Mutating a minibinder against a DUF5615 domain-containing protein

The target is a DUF5615 domain-containing protein from Planctomycetota.

Target sequence: MRFIVDQPVSRKIARILRDAGHDAVHAAELGLATAADEGILDHASRDDRIIITQDADFGTLLAFSNRQYPSVILFRMTNGDPLVQGEILMSILDTVRPSLDAGAIVVIGDRMVRLRRLPIRKPRK

Starting binder sequence: MKYYDEEDLEFLKDVLQSLLEQFQKYLKPSESDDEKKVDEITEAVKKAEDLEEVLELIKAYKALMRSQGGSYRFIEYDEDNGDIYILLPQ

This is the structural model for those sequences.
Amino acid sequence: MRFIVDQPVSRKIARILRDAGHDAVHAAELGLATAADEGILDHASRDDRIIITQDADFGTLLAFSNRQYPSVILFRMTNGDPLVQGEILMSILDTVRPSLDAGAIVVIGDRMVRLRRLPIRKPRK
Amino acid sequence: MKYYDEEDLEFLKDVLQSLLEQFQKYLKPSESDDEKKVDEITEAVKKAEDLEEVLELIKAYKALMRSQGGSYRFIEYDEDNGDIYILLPQ
């Protein structure tokens, strides 16, 4: 799978994914360290990369843009240790891969993973 | 149903099939009754044509997980917004 790790997320996440055989880059490696969220989305879409972030504003941005891609993995864990984040990510990646391929936002919390299909839709009554 | 369409159904079916595939990898060869149950649920998921069928299959999946004496990855579906939750094991 192909990933871009957003700057606030540790470079260790990109390394863990590369060590597991994935094509993962950190945003700083592409000169995107100061890019706006829309710039990260545009790059990821053009390069077929899944975004890994901890910025909840990506959810809002995806909702407003009506995008099916790129897929986003959002860390919302209270434990910010990148080794713990990487362990959880690697443990669920095969389970959520079909969703990531189809276009999804995947939120990794402490006790559960939430999957929402993209594009994000308004609630029905 | 507050939040449902055909793409929501396929999205949910894909997640459930992925969970069944992961579970099947952990089954021991001597557990042939459980292997048959996994096969039956997997085939039924492929054939399911509406949300009610898939929700019943989620119940069957959960019953199978509970019979294993622990919690593998439970799945919940929020009919109000179409979100899928996977509970992480402890």

All structures and changes in binding described here come from computer prediction, not from laboratory measurement.

1. The first round mutates the binder's glutamate 7 to lysine, proline 29 to lysine, arginine 73 to methionine and tyrosine 85 to valine. Glu7 forms a salt bridge with target Arg117, Pro29 lies off the interface, Arg73 hydrogen-bonds to target Ser91, and Tyr85 rests on target Met112 and Arg114. Predicted affinity is higher, and this design becomes the baseline. Met73 grazes target Ser91, Ile92 and Thr95, Val85 keeps only Met112, and binder Asp78 gains a salt bridge to Arg114. That bridge may help, but Lys7 puts a like charge beside Arg117, and no mutation can be credited alone.

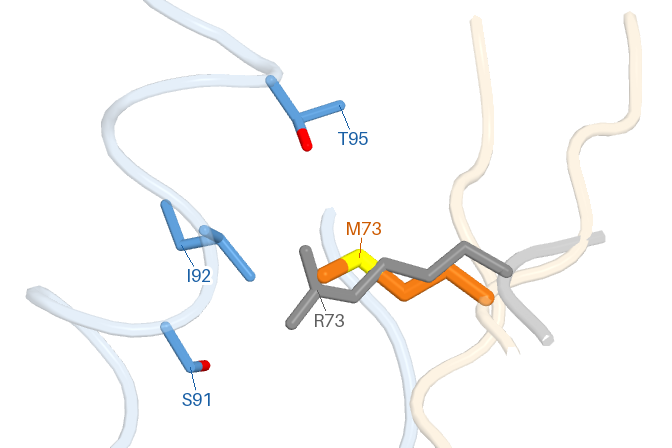
Arginine 73 to methionine near target Ser91, Ile92 and Thr95, with the old side chain gray, the new one orange and target residues blue. Here and below, any dashes link polar atoms that lie close in one sampled model; the discussion ignores those that don't recur across predictions.

2. Lysine 2 goes to leucine, glutamine 22 to leucine and leucine 87 to phenylalanine. In the baseline they make, respectively, a backbone hydrogen bond with target Arg124, a hydrogen bond to Thr95 and a contact with Met112. The mutant has lower predicted affinity and is discarded. Phe87 still meets Met112, but both new leucines only skim the target, so the lost hydrogen bonds may be the cost.

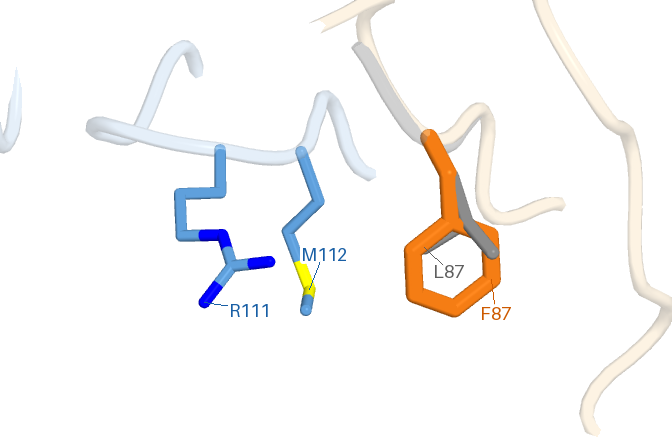
Leucine 87 to phenylalanine, with target Arg111 and Met112.

3. This round changes tyrosine 3 to glutamate, methionine 73 to glutamine and isoleucine 84 to valine. Tyr3 lies along target Arg121 to Pro123, Met73 grazes the target helix, and strand residue Ile84 contacts target Leu115. Predicted affinity is about the same, so the baseline stays. Glu3 gives up the tyrosine's contacts, Gln73 hydrogen-bonds to target Ser91 and Thr95, and Val84 keeps its backbone bond to Leu115. Gains and losses may cancel.

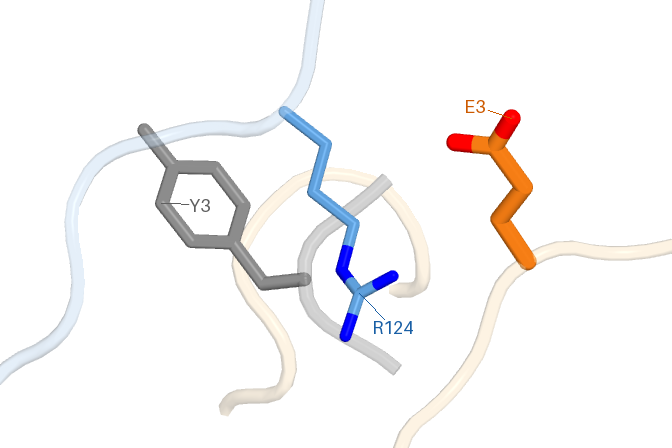
Tyrosine 3 to glutamate near target Arg124, with the old binder overlaid on the new pose.

4. Lysine 7 is mutated to leucine, aspartate 78 to asparagine and aspartate 83 to methionine. Lys7 sits against target Arg117, Asp78 pairs with Arg114, and Asp83 with Arg114 and Arg116. The result is lower predicted affinity, and the baseline is kept. Leu7 and Met83 still touch their arginines, while Asn78 loses contact. Removing acids from this positively charged patch probably outweighs any relief of repulsion at position 7.

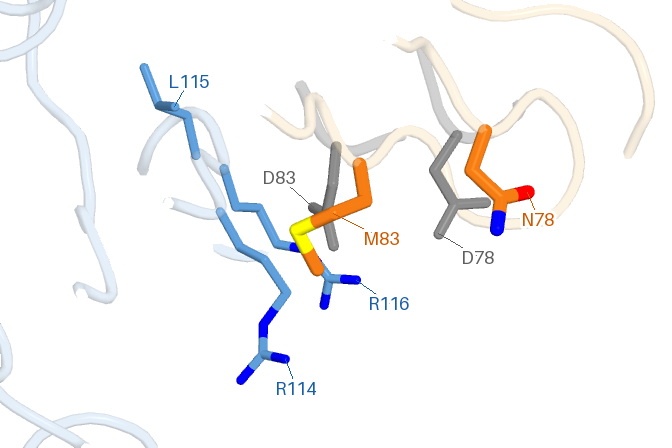
Aspartate 83 to methionine and aspartate 78 to asparagine, with target Arg114, Leu115 and Arg116.

5. Next come tyrosine 3 to asparagine, aspartate 5 to threonine and lysine 7 to glutamate. Tyr3 covers target Arg121 to Pro123, Asp5 pairs with Arg117, and Lys7 touches the same arginine. Predicted affinity hardly moves, and nothing is carried forward. Asn3 meets target Arg124, Thr5 hydrogen-bonds to Arg117, and Glu7 touches it without regaining a salt bridge. These positions seem tolerant of polar replacements.

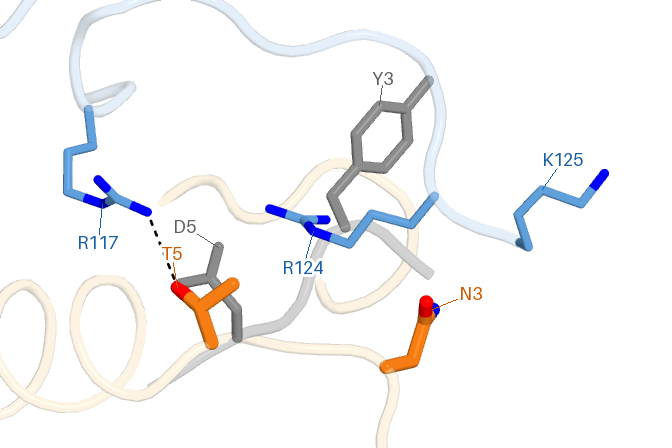
Tyrosine 3 to asparagine and aspartate 5 to threonine near target Arg117, Arg124 and Lys125, with the old binder overlaid on the new pose.

6. The mutations are tyrosine 3 to phenylalanine, isoleucine 86 to phenylalanine and leucine 88 to tyrosine. Tyr3 contacts the target's tail, Ile86 its Leu115, and Leu88 its Arg111, Met112 and Val113. Predicted affinity is lower, so the baseline stands. Phe3 keeps only Arg121, Phe86 trades Leu115 for target Thr95, Val96 and Val113, and Tyr88 extends to target Ile88, Gly109 and Asp110. The broader contacts do not explain the loss, though the rings may fit less well than aliphatic side chains.

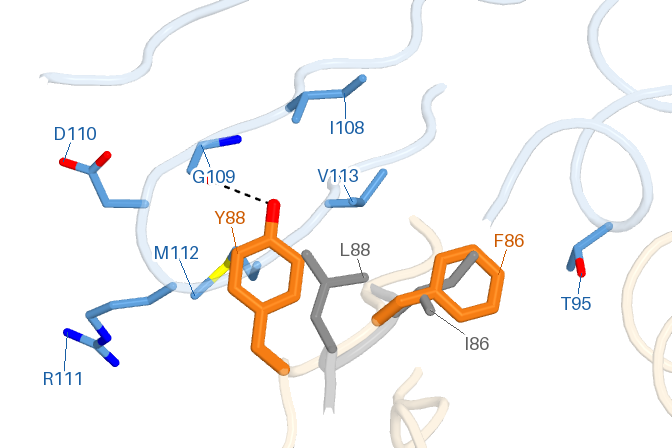
Leucine 88 to tyrosine and isoleucine 86 to phenylalanine, with target Thr95 and Ile108 through Val113.

7. This round takes tyrosine 3 to glutamate, leucine 19 to tyrosine, aspartate 83 to isoleucine and glutamine 90 to tyrosine. The old residues touch, in order, the target's tail, Thr95, the Arg114 and Arg116 pair, and, faintly, Arg111. Predicted affinity is far lower, and the design is dropped. Glu3 and Tyr90 make no lasting contact, and Tyr19 stays on Thr95. Ile83 cannot form salt bridges, and the one from binder Asp78 also disappears, again suggesting that these arginines need acidic partners.

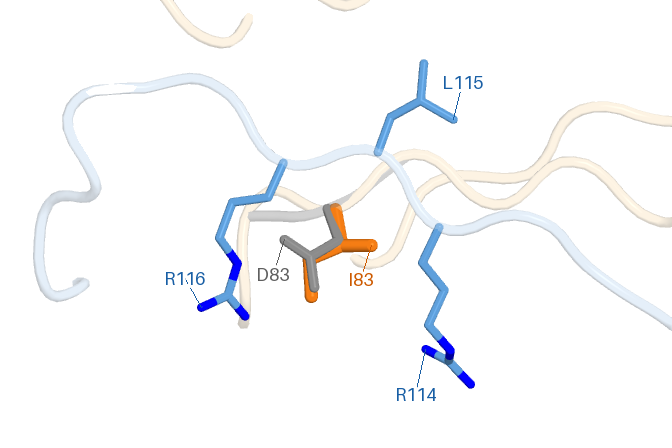
Aspartate 83 to isoleucine, with target Arg114, Leu115 and Arg116.

8. Methionine 1 becomes serine, tyrosine 3 becomes glutamate and valine 85 becomes tyrosine. Met1 and Tyr3 lie on the target's tail around Pro123, and Val85 on its Met112. Predicted affinity is essentially unchanged, as is the baseline. Ser1 and Glu3 leave the target, while Tyr85 reaches Arg114 and binder Asp78 loses its bridge there. Neither that bridge nor the tail contacts appear essential.

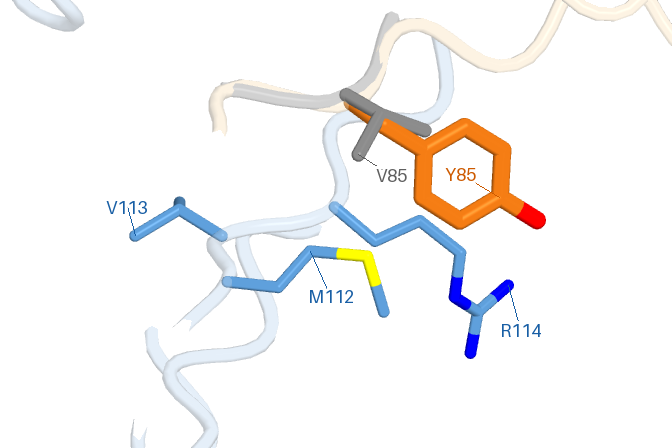
Valine 85 to tyrosine, with target Met112, Val113 and Arg114.

9. Here the binder receives methionine 1 to valine, phenylalanine 11 to leucine and leucine 87 to tryptophan. Met1 touches target Pro123, Leu87 touches Met112, and helix residue Phe11 sits among Ser99, Ala104 and Leu115 to Arg117. Predicted affinity stays level, and the baseline is retained. Val1 adds target Arg124 and Trp87 adds Arg111, while Leu11 meets Pro98, Ser99 and Arg117. A smaller hydrophobe seems adequate at position 11, unless the other mutations compensate.

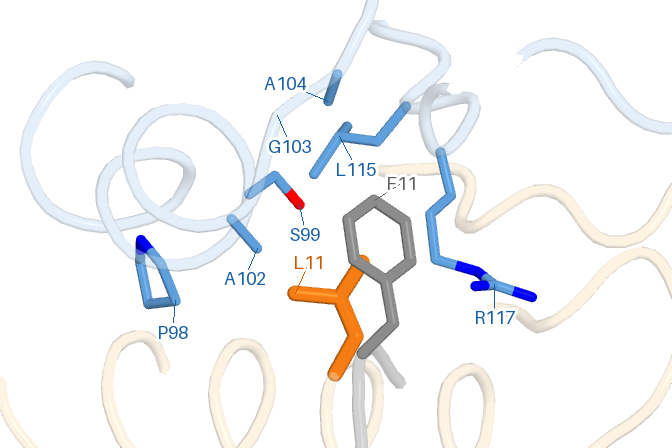
Phenylalanine 11 to leucine, with target Pro98, Ser99, Ala104, Leu115 and Arg117 among the residues drawn.

10. Lysine 2 changes to asparagine, aspartate 78 to leucine and leucine 88 to alanine. Lys2 bonds through its backbone to target Arg124, Asp78 pairs with Arg114, and Leu88 covers Arg111 to Val113. The mutant is rejected with much lower predicted affinity. Asn2 and Leu78 only brush their partners, and Ala88 keeps just its backbone bond to Arg111. Because the Asp78 bridge was expendable in round 8, lost hydrophobic contact at position 88 is a likelier cause.

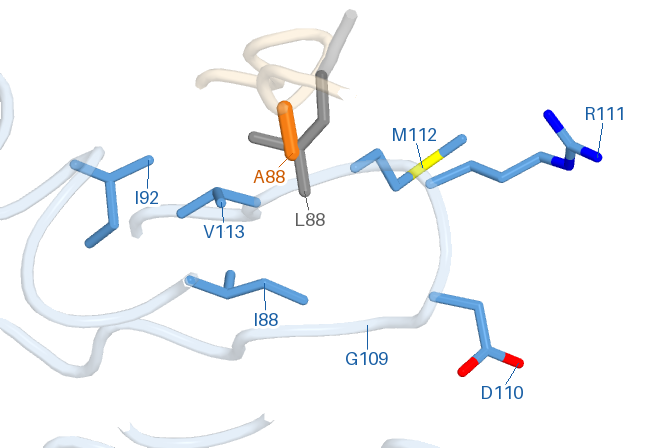
Leucine 88 to alanine, with target Ile88, Ile92 and Gly109 through Val113.

11. The round combines tyrosine 4 to lysine, aspartate 83 to proline and glutamine 90 to phenylalanine. Tyr4 grazes target Arg121 and Arg124, Asp83 pairs with Arg114 and Arg116, and Gln90 grazes Arg111. Predicted affinity is far lower, leaving the baseline in place. Lys4 and Phe90 have no stable contact, and the pose shifts, with binder Val85 and Leu87 now bonding to the backbone of target Leu115 and Val113. Proline lacks both the charge and a backbone amide hydrogen, and probably disturbs the strand pairing.

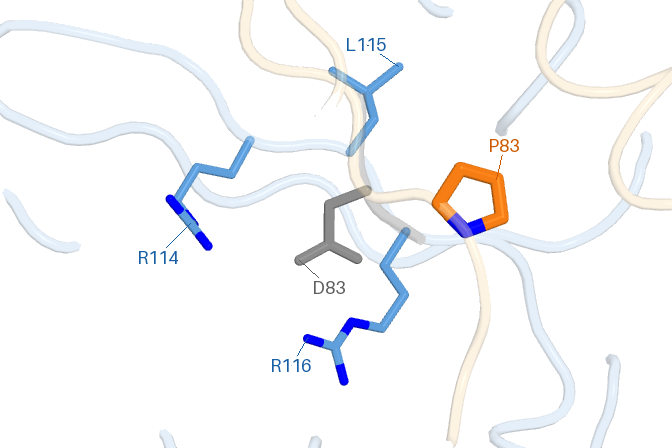
Aspartate 83 to proline, with target Arg114, Leu115 and Arg116.

12. The mutations are methionine 1 to alanine, tyrosine 4 to lysine, asparagine 81 to valine and isoleucine 86 to valine. Met1 touches target Pro123, Tyr4 and Asn81 graze target arginines, and Ile86 contacts Leu115. With similar predicted affinity, the mutant does not replace the baseline. Ala1 and Lys4 lie clear of the target, and Val81 remains peripheral. Val86 loses Leu115 but keeps its backbone bond to target Val113, which may matter more.

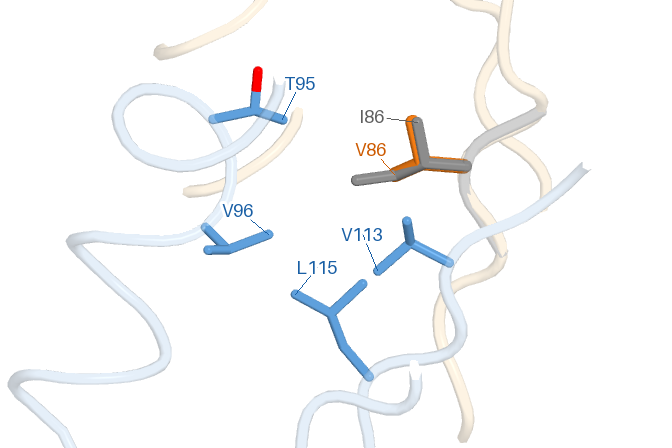
Isoleucine 86 to valine, with target Thr95, Val96, Val113 and Leu115.

13. Tyrosine 3 goes to arginine, aspartate 8 to serine, aspartate 83 to glutamate and leucine 88 to aspartate. Tyr3 lies on the target's tail, Asp8 pairs with its Arg117 and Arg121, Asp83 with Arg114 and Arg116, and Leu88 covers Arg111 to Val113. Predicted affinity is sharply lower, and the baseline holds. Arg3 loses contact, Ser8 only hydrogen-bonds to Arg117, Glu83 bridges only to Arg114, and Asp88 retains only its backbone bond. Weaker charge pairing and an acid at a hydrophobic site could both contribute.

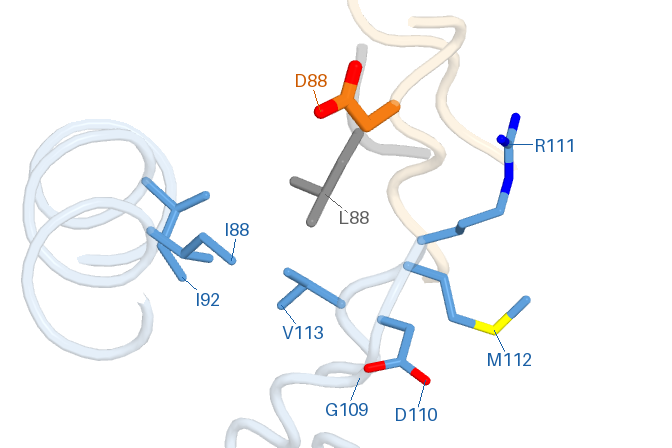
Leucine 88 to aspartate, with target Ile88, Ile92 and Gly109 through Val113.

14. This round mutates lysine 2 to isoleucine, aspartate 8 to histidine, phenylalanine 11 to tyrosine and serine 18 to isoleucine. Lys2 bonds to target Arg124, Asp8 pairs with Arg117 and Arg121, Phe11 reaches Ala104 and Leu115, and Ser18 touches Thr95. Far lower predicted affinity rules the mutant out. Ile2 detaches, His8 merely leans on Arg117, and Tyr11 keeps only target Ser99 and Arg117, although Ile18 adds Pro98. Binder Asp5 also loses its salt bridge, so leaving Arg117 without acidic partners is a plausible cause.

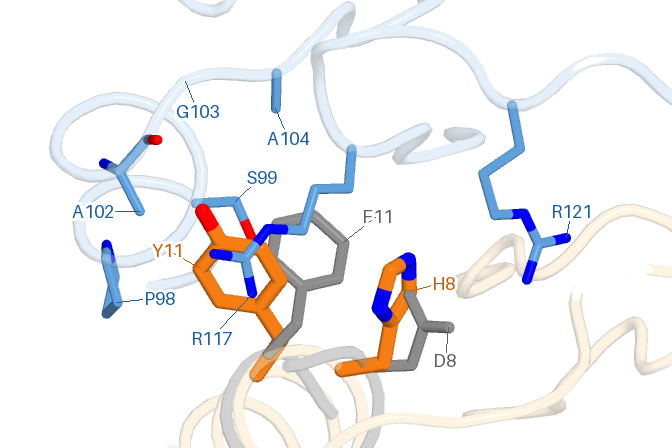
Phenylalanine 11 to tyrosine and aspartate 8 to histidine, with target residues including Ser99, Ala104, Arg117 and Arg121.

15. Tyrosine 3 changes to glutamate, tyrosine 4 to glutamate and valine 85 to tyrosine. Tyr3 lies on the target's tail, Tyr4 grazes its Arg121 and Arg124, and Val85 touches Met112. Predicted affinity is higher, making this the new baseline. Glu3 has no lasting contact, Glu4 forms a salt bridge with target Arg117 and touches Arg121, and Tyr85 reaches Arg114. Binder Asp5 gives up Arg117, while Asp8 gains a bridge to Arg124. The mutations at 3 and 85 brought no gain in round 8, which points to Glu4, though that round also changed Met1.

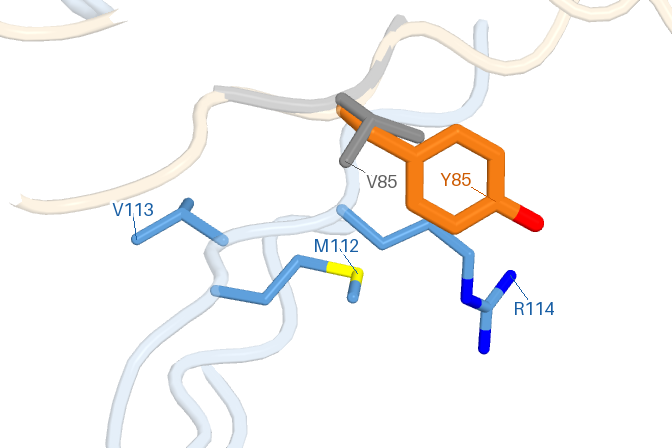
Valine 85 to tyrosine, with target Met112, Val113 and Arg114.

16. Phenylalanine 11 is mutated to leucine, aspartate 83 to serine and leucine 88 to asparagine. Phe11 sits by target Ala104 and Leu115, Asp83 pairs with Arg114 and Arg116, and Leu88 contacts Arg111 and Val113. The design shows much lower predicted affinity and is set aside. Leu11 keeps target Ser99 and Arg117, Ser83 has no salt bridge, and Asn88 loses even the backbone bond to Arg111. Since Leu11 was tolerated in round 9, positions 83 and 88 are the main suspects.

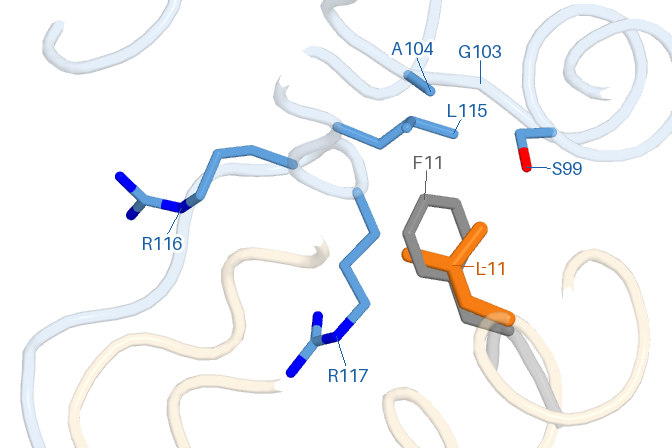
Phenylalanine 11 to leucine, with target Ser99, Gly103, Ala104 and Leu115 through Arg117.

17. The binder receives aspartate 14 to glutamate, valine 15 to phenylalanine, glutamate 79 to aspartate and isoleucine 84 to valine. Asp14 grazes target Pro98, Val15 and Ile84 contact Leu115, and the Glu79 backbone bonds to Arg124. Predicted affinity is comparable, so the baseline remains. Glu14 stays marginal, Phe15 adds target Thr95, Asp79 gains a salt bridge to Arg124, and Val84 keeps Leu115. These mostly conservative mutations appear to preserve the existing fit.

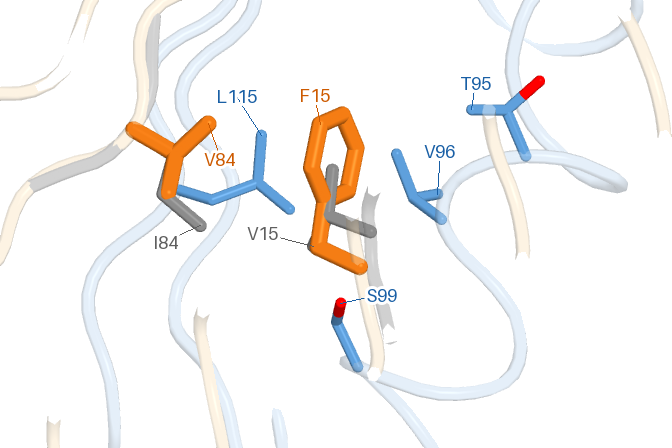
Valine 15 to phenylalanine and isoleucine 84 to valine, with target Thr95, Val96, Ser99 and Leu115.

18. Aspartate 5 becomes asparagine, phenylalanine 11 becomes aspartate and glutamine 90 becomes methionine. Asp5 pairs with target Arg124, Phe11 sits among Ser99, Ala104 and Leu115 to Arg117, and Gln90 grazes Arg111. Predicted affinity is far lower, and the baseline is kept. Asn5 loses its salt bridge, and Met90 settles on Arg111. Asp11 bonds to Ser99 and pairs with Arg117, but binder Glu4 and Asp8 lose that arginine. The new acid apparently displaces existing bridges while sacrificing hydrophobic contact.

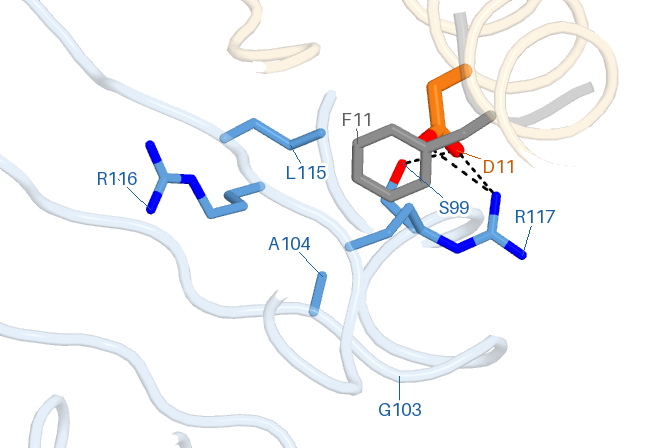
Phenylalanine 11 to aspartate, with target Ser99, Gly103, Ala104 and Leu115 through Arg117.

The best design comes from round 15. It has a confidently modelled interface and higher predicted affinity than the start, and carries the new residues Glu3, Glu4, Lys7, Lys29 and Met73, with Tyr85 restored.

Final binder sequence: MKEEDEKDLEFLKDVLQSLLEQFQKYLKKSESDDEKKVDEITEAVKKAEDLEEVLELIKAYKALMRSQGGSYMFIEYDEDNGDIYILLPQ

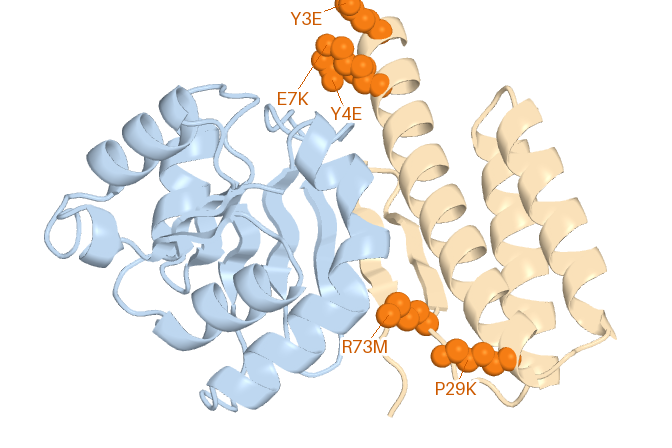
The final complex, with the target pale blue, the binder pale orange and side chains that differ from the start as orange spheres.

The predictions favor a binder that pairs its backbone, at positions 84, 86 and 88, with target Leu115, Val113 and Arg111, and supplies acids to the surrounding arginines. Asp83 serves target Arg114 and Arg116, while Glu4, Asp5 and Asp8 together serve Arg117, Arg121 and Arg124. Between these charges, the models favor hydrophobic side chains: phenylalanine or perhaps leucine at binder position 11, isoleucine or valine at 84 and 86, and leucine at 88. Binder positions 1 and 3 appear permissive.

The predictions argue against replacing binder Asp8 or Asp83, putting proline in the pairing strand, placing an acid at position 11, or making position 88 small, polar or aromatic. Rounds that change binder positions 2, 78 or 90 also fare poorly, though always alongside other plausible causes. Because every round combines mutations, these preferences are inferences from recurring patterns.